# Mutating a helical minibinder against a RuvABC endonuclease

A tryptophan on a target helix is the landmark of this site, with side chains from two helices of the starting binder gathered around it. The target is the endonuclease subunit of the Holliday junction resolvasome RuvABC from Pseudonocardia, and the binder is a 70-residue minibinder.

Target sequence: MRVLGIDLSLTRTGVGIIDHAEPQCVARAEIVESSGRRAESLLDRDRRLYRIAAGVLEHATDDTTLVGIEMGVTARVAGGSLWDRAGCWWRIVHALHRRNVRVVSVNPATLKKWATGRGNADKSDVSVAMARLWPDVDSPSNDGWDGLAAASMCAQHLEWPVPSRAHHAESLARVDWLDGRKAS

Starting binder: MFDEFRDIVRRLLKKDVKDYSQKEKEKLVVAKGIALGMFAAVEKGQLDEEKVGITKEEYKRLMDKAEELL

In silico complex, binder last:
């Protein structure tokens, strides 16, 4: 059984992967890389967003039971990149739902507080906390650590044997895990 | 975010695709993906329909415009 954590970026999407195992789960962090061209056609742009989503979905196995995706809500940002990011984000969510995978969103502030114990922590603080939590995992960027943080929260919610800290429980409880979801 | 999505979709729905600027065409491509994800989440019981910000009719019209463009 597997959980994923996703930190979307149009260039370097972080994917945290945790496979259930006893006495401790196996964790890794992966990056989905992509680059866009300034003169890309509408079709090329649409295809690039789907390629990023497909790269993430390569890590979703048939026994993937829960995915935590960091919510892409940020302060207002000028330009079209916020729209492309939102479009890609929802393409990933759409593809996971088609596979009948439960998807929950994780607020960035909740993720930072879960990782570090502080709501106003920065990305480097999250990276340090995650490297200490998973000393055997190597991540090529902060986005990889954010992905693994989301995956770790999912695994903790499922009560899997993963590392934890006393301060994790409060932030974990703030996520809407959709456990009471309706099939209407 | 949902208010901005709703406003953009409604602006796109007020015009024929043939009259879209390049920026409006780009917004339509992205709005298609957002709408697909949101309505799939509603169907699976993972998002409240009221939070989508557009109706099923607006969704269908948006998909028709995306098919015409692409």
């Amino acid at each position: 059984m597997r959980v994923l954590g996703i930190d979307l970026s149009l260039t370097r999407t972080g994917v945290g992967i945790i496979d259930h195992a006893e006495p401790q789960c196996v964790a890794r962090a992966e990056i989905v890389e992509s680059s866009g061209r300034r003169a890309e056609s509408l079709l090329d742009r649409d295809r690039r967003l789907y390629r990023i989503a497909a790269g993430v979905l390569e890590h979703a196995t048939d026994d993937t039971t829960l995915v935590g995706i960091e919510m892409g809500v940020t302060a207002r940002v000028a330009g079209g990149s916020l729209w492309d990011r939102a479009g890609c984000w929802w393409r990933i969510v759409h593809a996971l739902h088609r596979r009948n995978v439960r998807v929950v969103s994780v607020n960035p502030a909740t993720l930072k507080k879960w990782a570090t114990g502080r709501g106003n922590a920065d990305k480097s603080d999250v990276s340090v906390a995650m490297a200490r939590l998973w000393p055997d995992v190597d991540s090529p960027s902060n986005d990889g650590w954010d992905g693994l943080a989301a995956a770790s929260m999912c695994a903790q919610h499922l009560e899997w044997p993963v590392p934890s800290r006393a301060h994790h429980a409060e932030s974990l409880a703030r996520v809407d895990w959709l456990d009471g979801r309706k099939a209407s | 975010m949902f208010d901005e999505f709703r406003d953009i979709v409604r602006r796109l729905l007020k015009k024929d695709v043939k009259d879209y600027s390049q920026k409006e065409k780009e917004k339509l491509v992205v709005a298609k993906g957002i709408a697909l994800g949101m309505f799939a989440a509603v169907e699976k019981g993972q998002l409240d329909e009221e939070k989508v910000g557009i109706t099923k009719e607006e969704y269908k019209r948006l998909m028709d415009k995306a098919e015409e463009l692409l």

The binder's second helix supplies most of the interface, running from the target's Leu42 and Arg45, past Trp83 and Trp90, to His94 and His97. All structures and binding outcomes here are computer predictions, not measurements. Each step mutates the best design so far, the incumbent.

## 1. Tyrosine in place of Gln46, valine in place of Leu70

Predicted binding is greatly improved, and both mutations are carried forward. In the loop after the binder's second helix, Gln46 lies against target His97 and Leu178, hydrogen bonding to His97 and the Val103 backbone. Tyrosine gives up those bonds and rests against His97 and Ala183, perhaps benefiting from its broad ring. At the binder's C-terminus, Leu70 grazes target Leu42 and Asp46, while valine makes no lasting contact. This step alone cannot divide the credit.

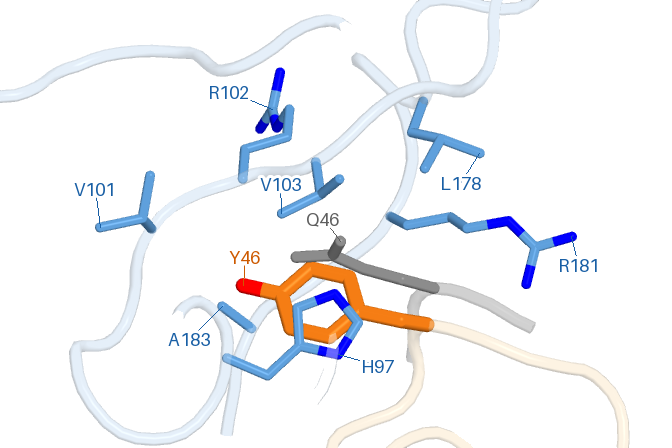
Tyrosine (orange) in place of Gln46 (gray), with target residues in blue, including His97, Leu178 and Ala183. Throughout, dashed lines are the polar contacts of just the one model drawn; some don't hold up in repeat predictions, and the text doesn't count them.

## 2. Tyrosine in place of Ala41

This mutation sharply reduces predicted binding and is dropped. Ala41, on the second helix, only brushes target Trp90 and His97. Tyrosine reaches target Trp90, Val93 and Val103 and hydrogen bonds to the Val103 backbone, but binder Asp48 loses its salt bridge to target Arg181. Fitting the larger ring may displace the neighboring binder loop.

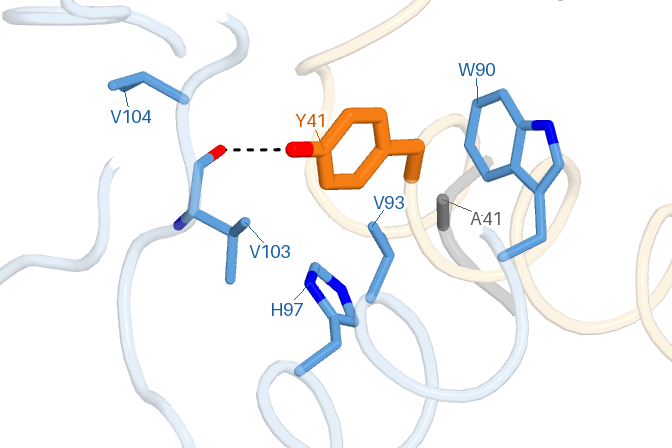
Tyrosine in place of Ala41, beside target Trp90, Val93 and Val103.

## 3. Leucine in place of Val70

Predicted binding is essentially unchanged, so valine stays. Neither residue holds a contact with the target here. Since this variant differs from the start only by Tyr46, the tyrosine accounts for the gain in step 1.

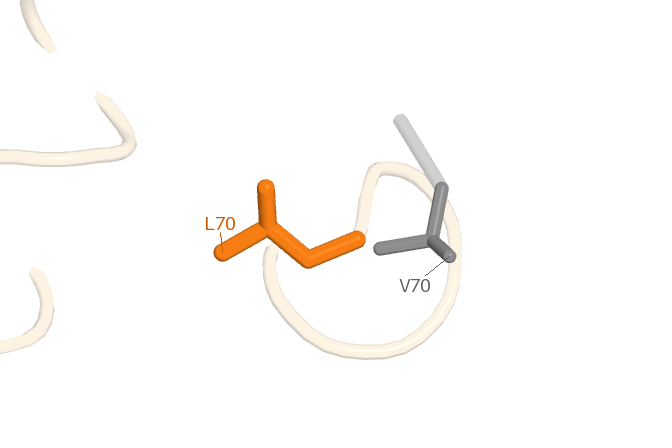
Leucine in place of Val70, with no target residue near enough to draw.

## 4. Tyrosine in place of Asp7, valine in place of Glu26

The pair strongly reduces predicted binding, and the incumbent stands. Asp7, on the first helix, has no stable target partner, whereas Glu26, on the second, lies against target Leu42 and forms a salt bridge with Arg45. The variant cannot be placed reliably on the target. Losing the charge pair is a plausible cause, though neither mutation is tested alone.

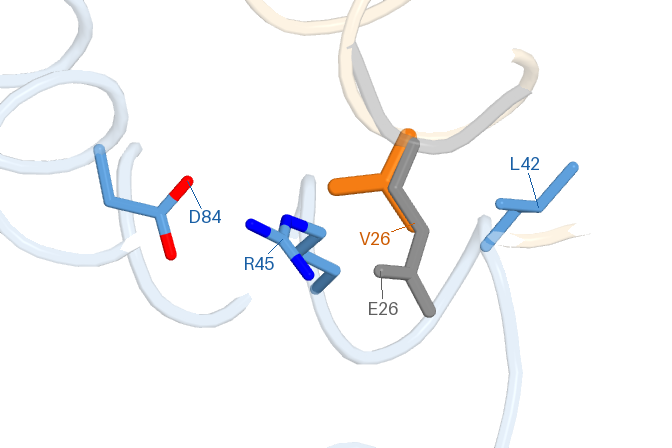
Valine in place of Glu26, overlaid on the incumbent's pose near target Leu42, Arg45 and Asp84.

## 5. Proline in place of Val30

Predicted binding is much reduced, and valine is retained. From the second helix, Val30 touches target Trp83 and Asp84. Proline keeps only Trp83, and binder Ile34 loses touch with target Gly87. Proline lacks a backbone amide hydrogen and can bend a helix, but these modest contact changes do not explain so large a drop.

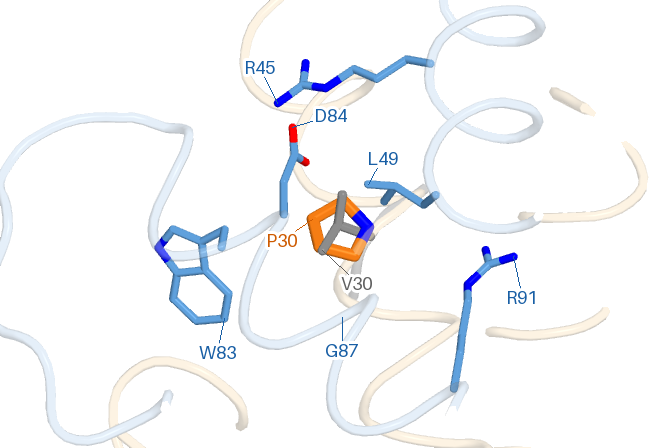
Proline in place of Val30, near target Trp83, Asp84 and Gly87.

## 6. Threonine in place of Ala40

Threonine improves predicted binding and joins the incumbent. Ala40, late in the second helix, scarcely reaches target His94. Threonine sits against that ring and hydrogen bonds to it, which probably explains the gain: its small hydroxyl side chain suits a histidine. Meanwhile, binder Val30 loses contact with target Asp84.

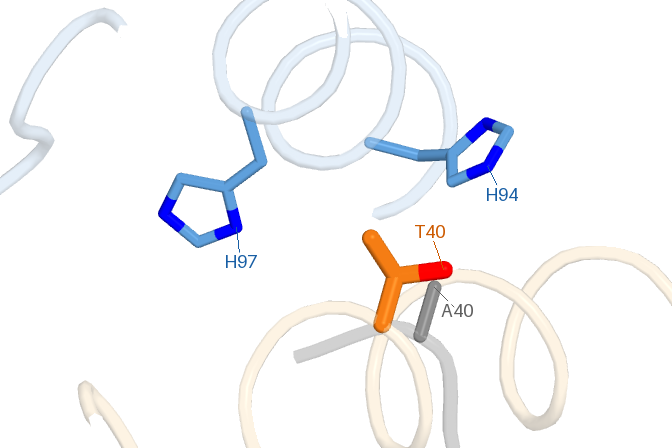
Threonine in place of Ala40, with target His94 and His97.

## 7. Leucine in place of Lys27

Predicted binding is reduced, so the mutation is discarded. Lys27, early in the second helix, has a backbone hydrogen bond with target Trp83, which leucine exchanges for nonpolar contact. Binder Glu4 also meets Trp83, but binder Ala31 leaves it, and binder Leu69 leaves target Leu42. The new packing apparently does not repay these losses.

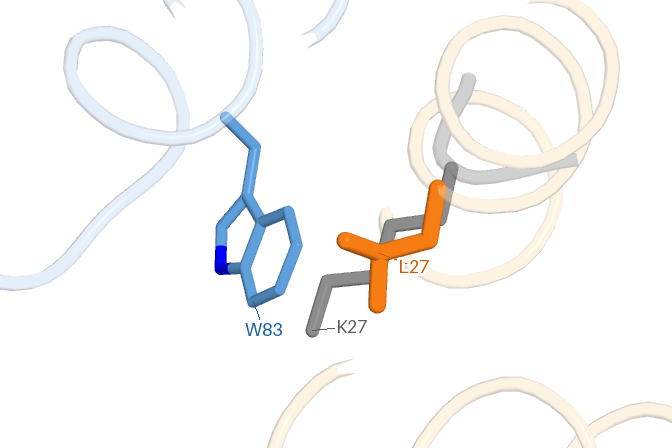
Leucine in place of Lys27, next to target Trp83.

## 8. Proline in place of Val30, with Thr40 present

This time predicted binding is about the same, and the incumbent is kept. Valine and proline both touch target Trp83. Binder Glu4 gains contact with that ring as Lys27 and Ala31 lose theirs. Binder Ile34 leaves target Gly87, and binder Lys32 approaches the similarly charged target Arg91. Proline may cost less than in step 5 because valine's contact with target Asp84 is already gone.

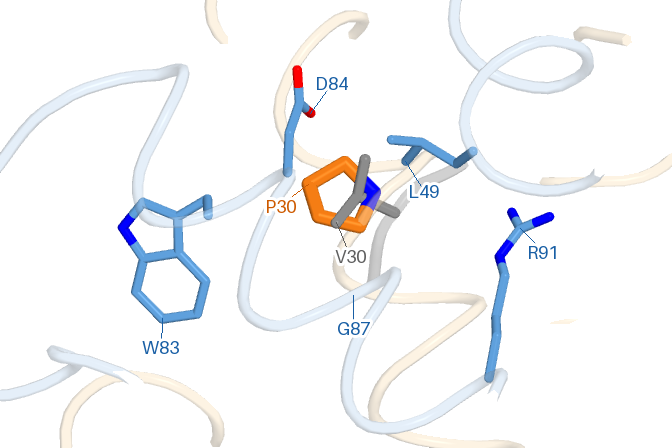
Proline in place of Val30, among target Leu49, Trp83, Gly87 and Arg91.

## 9. Lysine in place of Tyr46

Predicted binding is heavily reduced, and tyrosine remains. In the incumbent, this loop residue nestles against target His97, Arg102 and Leu178. The lysine variant has no dependable bound arrangement. A flexible, positive side chain is probably a poor substitute for a flat ring, especially beside an arginine.

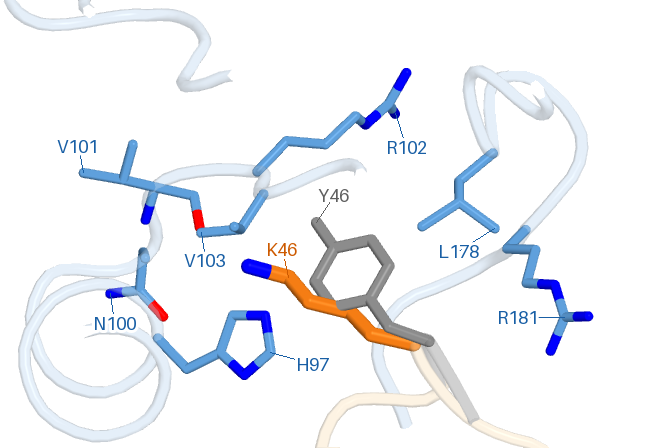
Lysine in place of Tyr46, overlaid on the incumbent's pose near target His97, Arg102 and Leu178.

## 10. Proline in place of Val30, leucine in place of Val70

Together these improve predicted binding, and both are adopted. Proline keeps valine's contact with target Trp83. Leu70 now settles against target Leu42 and Asp46, where Val70 has no lasting contact. Binder Lys32 gains a salt bridge to target Asp46, though it also nears Arg91. Binder Glu4 again replaces Lys27 and Ala31 at Trp83, and binder Glu26 leaves Leu42.

Neither mutation has helped alone. Comparison with step 8 shows that leucine helps once Pro30 and Thr40 are present, perhaps because a shifted binder brings its longer side chain within reach.

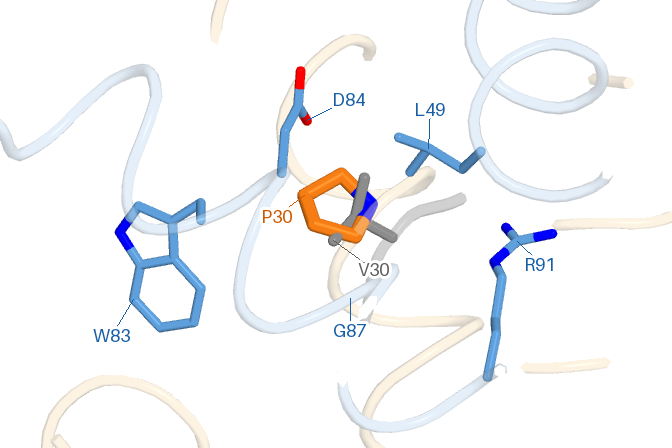
Proline in place of Val30, shown with target Trp83, Asp84 and Arg91.

## 11. Aspartate in place of Glu26, glutamate in place of Ala41

Predicted binding is greatly reduced, and neither mutation is kept. Glu26 pairs with target Arg45, and Ala41 lightly touches target Trp90 and His97, but the variant's placement is too uncertain to assign new contacts. Aspartate may be too short for the salt bridge, or glutamate too large and polar beside Trp90.

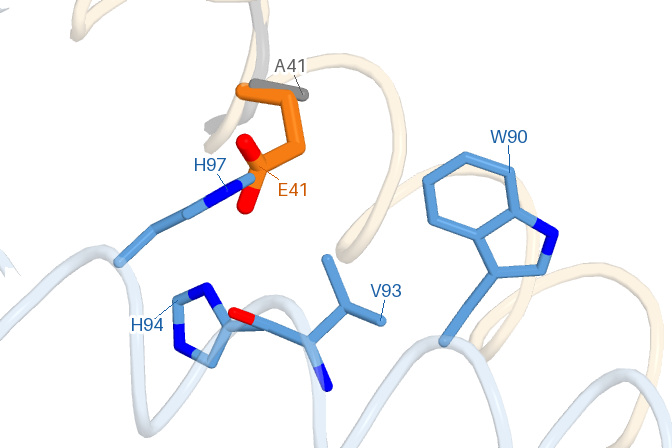
Glutamate in place of Ala41, overlaid on the incumbent's pose near target Trp90, Val93 and His97.

## 12. Alanine in place of Lys32, phenylalanine in place of Ile34

The incumbent holds, as predicted binding is severely reduced. Midway along the second helix, Lys32 pairs with target Asp46 near Arg91, and Ile34 fits among target Trp83, Ala86 and Trp90. No trustworthy complex emerges for the variant. The lost salt bridge, a ring crowding the tryptophans, or both could be responsible.

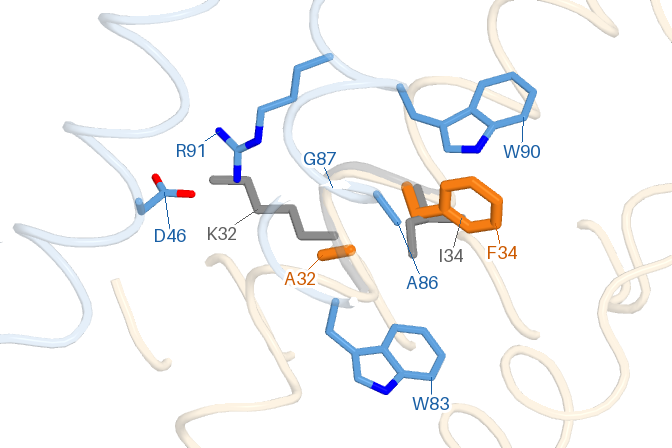
Alanine in place of Lys32 and phenylalanine in place of Ile34, overlaid on the incumbent's pose near target Asp46, Trp83 and Trp90.

## 13. Glutamate in place of Ile8, leucine in place of Lys27

Predicted binding stays roughly level, and the pair is not adopted. On the first helix, glutamate touches target Trp83 as Ile8 does. Leu27 adds contact with that ring, and binder Glu26 regains target Leu42. Lys27 no longer has a hydrogen bond to lose, which may explain the contrast with step 7, although the two mutations could also offset each other.

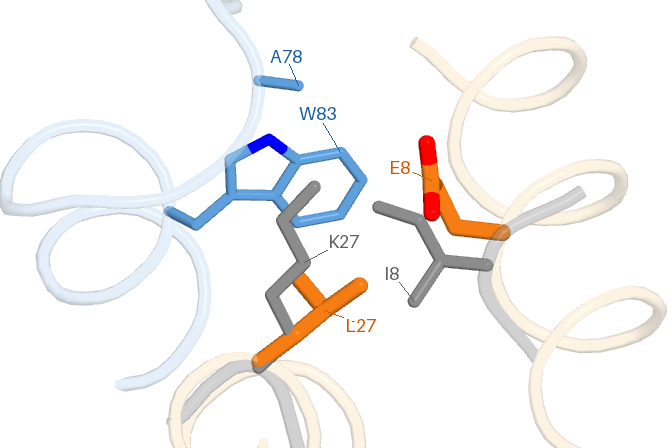
Glutamate in place of Ile8 and leucine in place of Lys27, with target Ala78 and Trp83.

## 14. Lysine in place of Asp3

The charge reversal leaves predicted binding effectively unchanged, and aspartate stays. Neither side chain at this first-helix position engages the target, which likely explains the indifference. Binder Lys27 picks up a contact with target Trp83, without evident benefit.

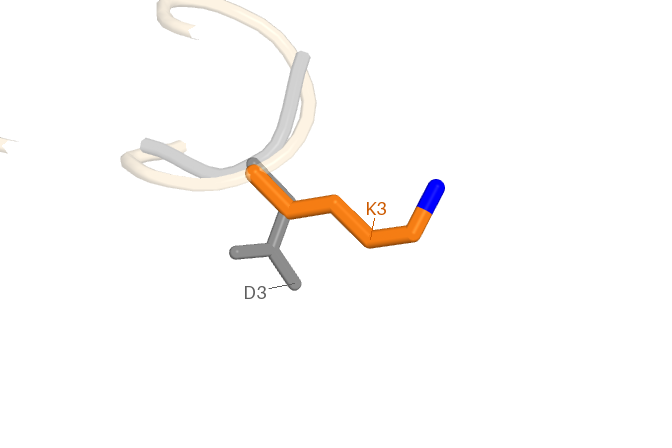
Lysine in place of Asp3, with no target residue close enough to show.

## 15. Histidine in place of Gly45, phenylalanine in place of Tyr46

These loop mutations reduce predicted binding and are set aside. Gly45 has a backbone hydrogen bond with target Arg181, whereas histidine merely skims Ala183. Phenylalanine keeps tyrosine's contact with target His97 but loses Arg102 and Leu178, and binder Asp48 loses its salt bridge to Arg181. The loop may depend on glycine's flexibility, tyrosine's hydroxyl, or both.

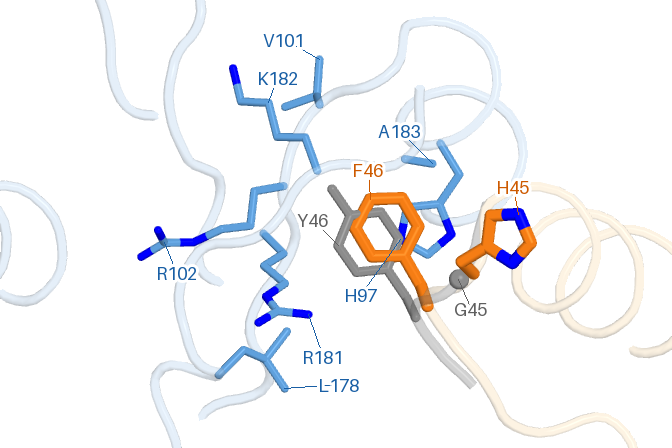
Histidine in place of Gly45 and phenylalanine in place of Tyr46, near target His97, Arg181 and Ala183.

## The final design

The best design comes from step 10, with a confidently modelled interface and predicted binding greatly improved over the start. It carries Pro30, Thr40 and Tyr46, with the original Leu70 restored.

Final binder: MFDEFRDIVRRLLKKDVKDYSQKEKEKLVPAKGIALGMFTAVEKGYLDEEKVGITKEEYKRLMDKAEELL

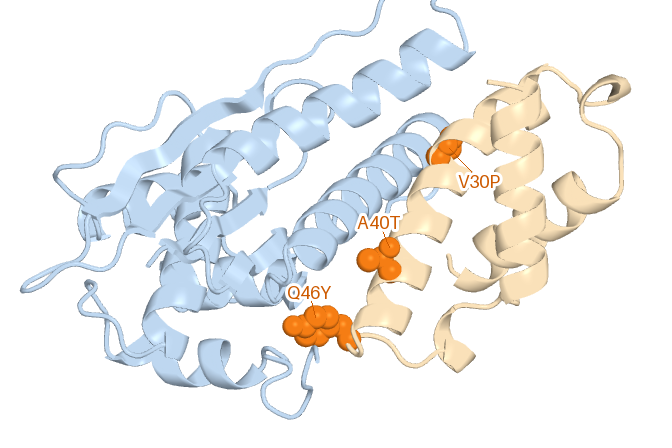
The final complex, with the target pale blue, the binder pale orange and side chains that differ from the start as orange spheres.

## What this target wants

The predictions most clearly favor tyrosine at binder position 46, against target His97, Arg102 and Leu178, and a small hydrogen-bonding threonine at 40, facing target His94. The preferred loop also holds target Arg181 through binder Gly45 and Asp48.

Along the binder's second helix, the favored design presents nonpolar Pro30, Ile34 and Met38 to the target's Trp83 and Trp90 surface. Binder Glu26 and Lys32 complement the charges of target Arg45 and Asp46, while binder Val29, Leu69 and Leu70 cover target Leu42. Pro30 and Leu70 are favored only together, in a design that has Thr40.

The predictions argue against a bulky residue at binder position 41, lysine at 46, and proline at 30 without Thr40. More tentatively, since the evidence comes from paired mutations, they disfavor shortening or neutralizing Glu26, removing Lys32, enlarging Ile34, or altering the Gly45 and Tyr46 pair.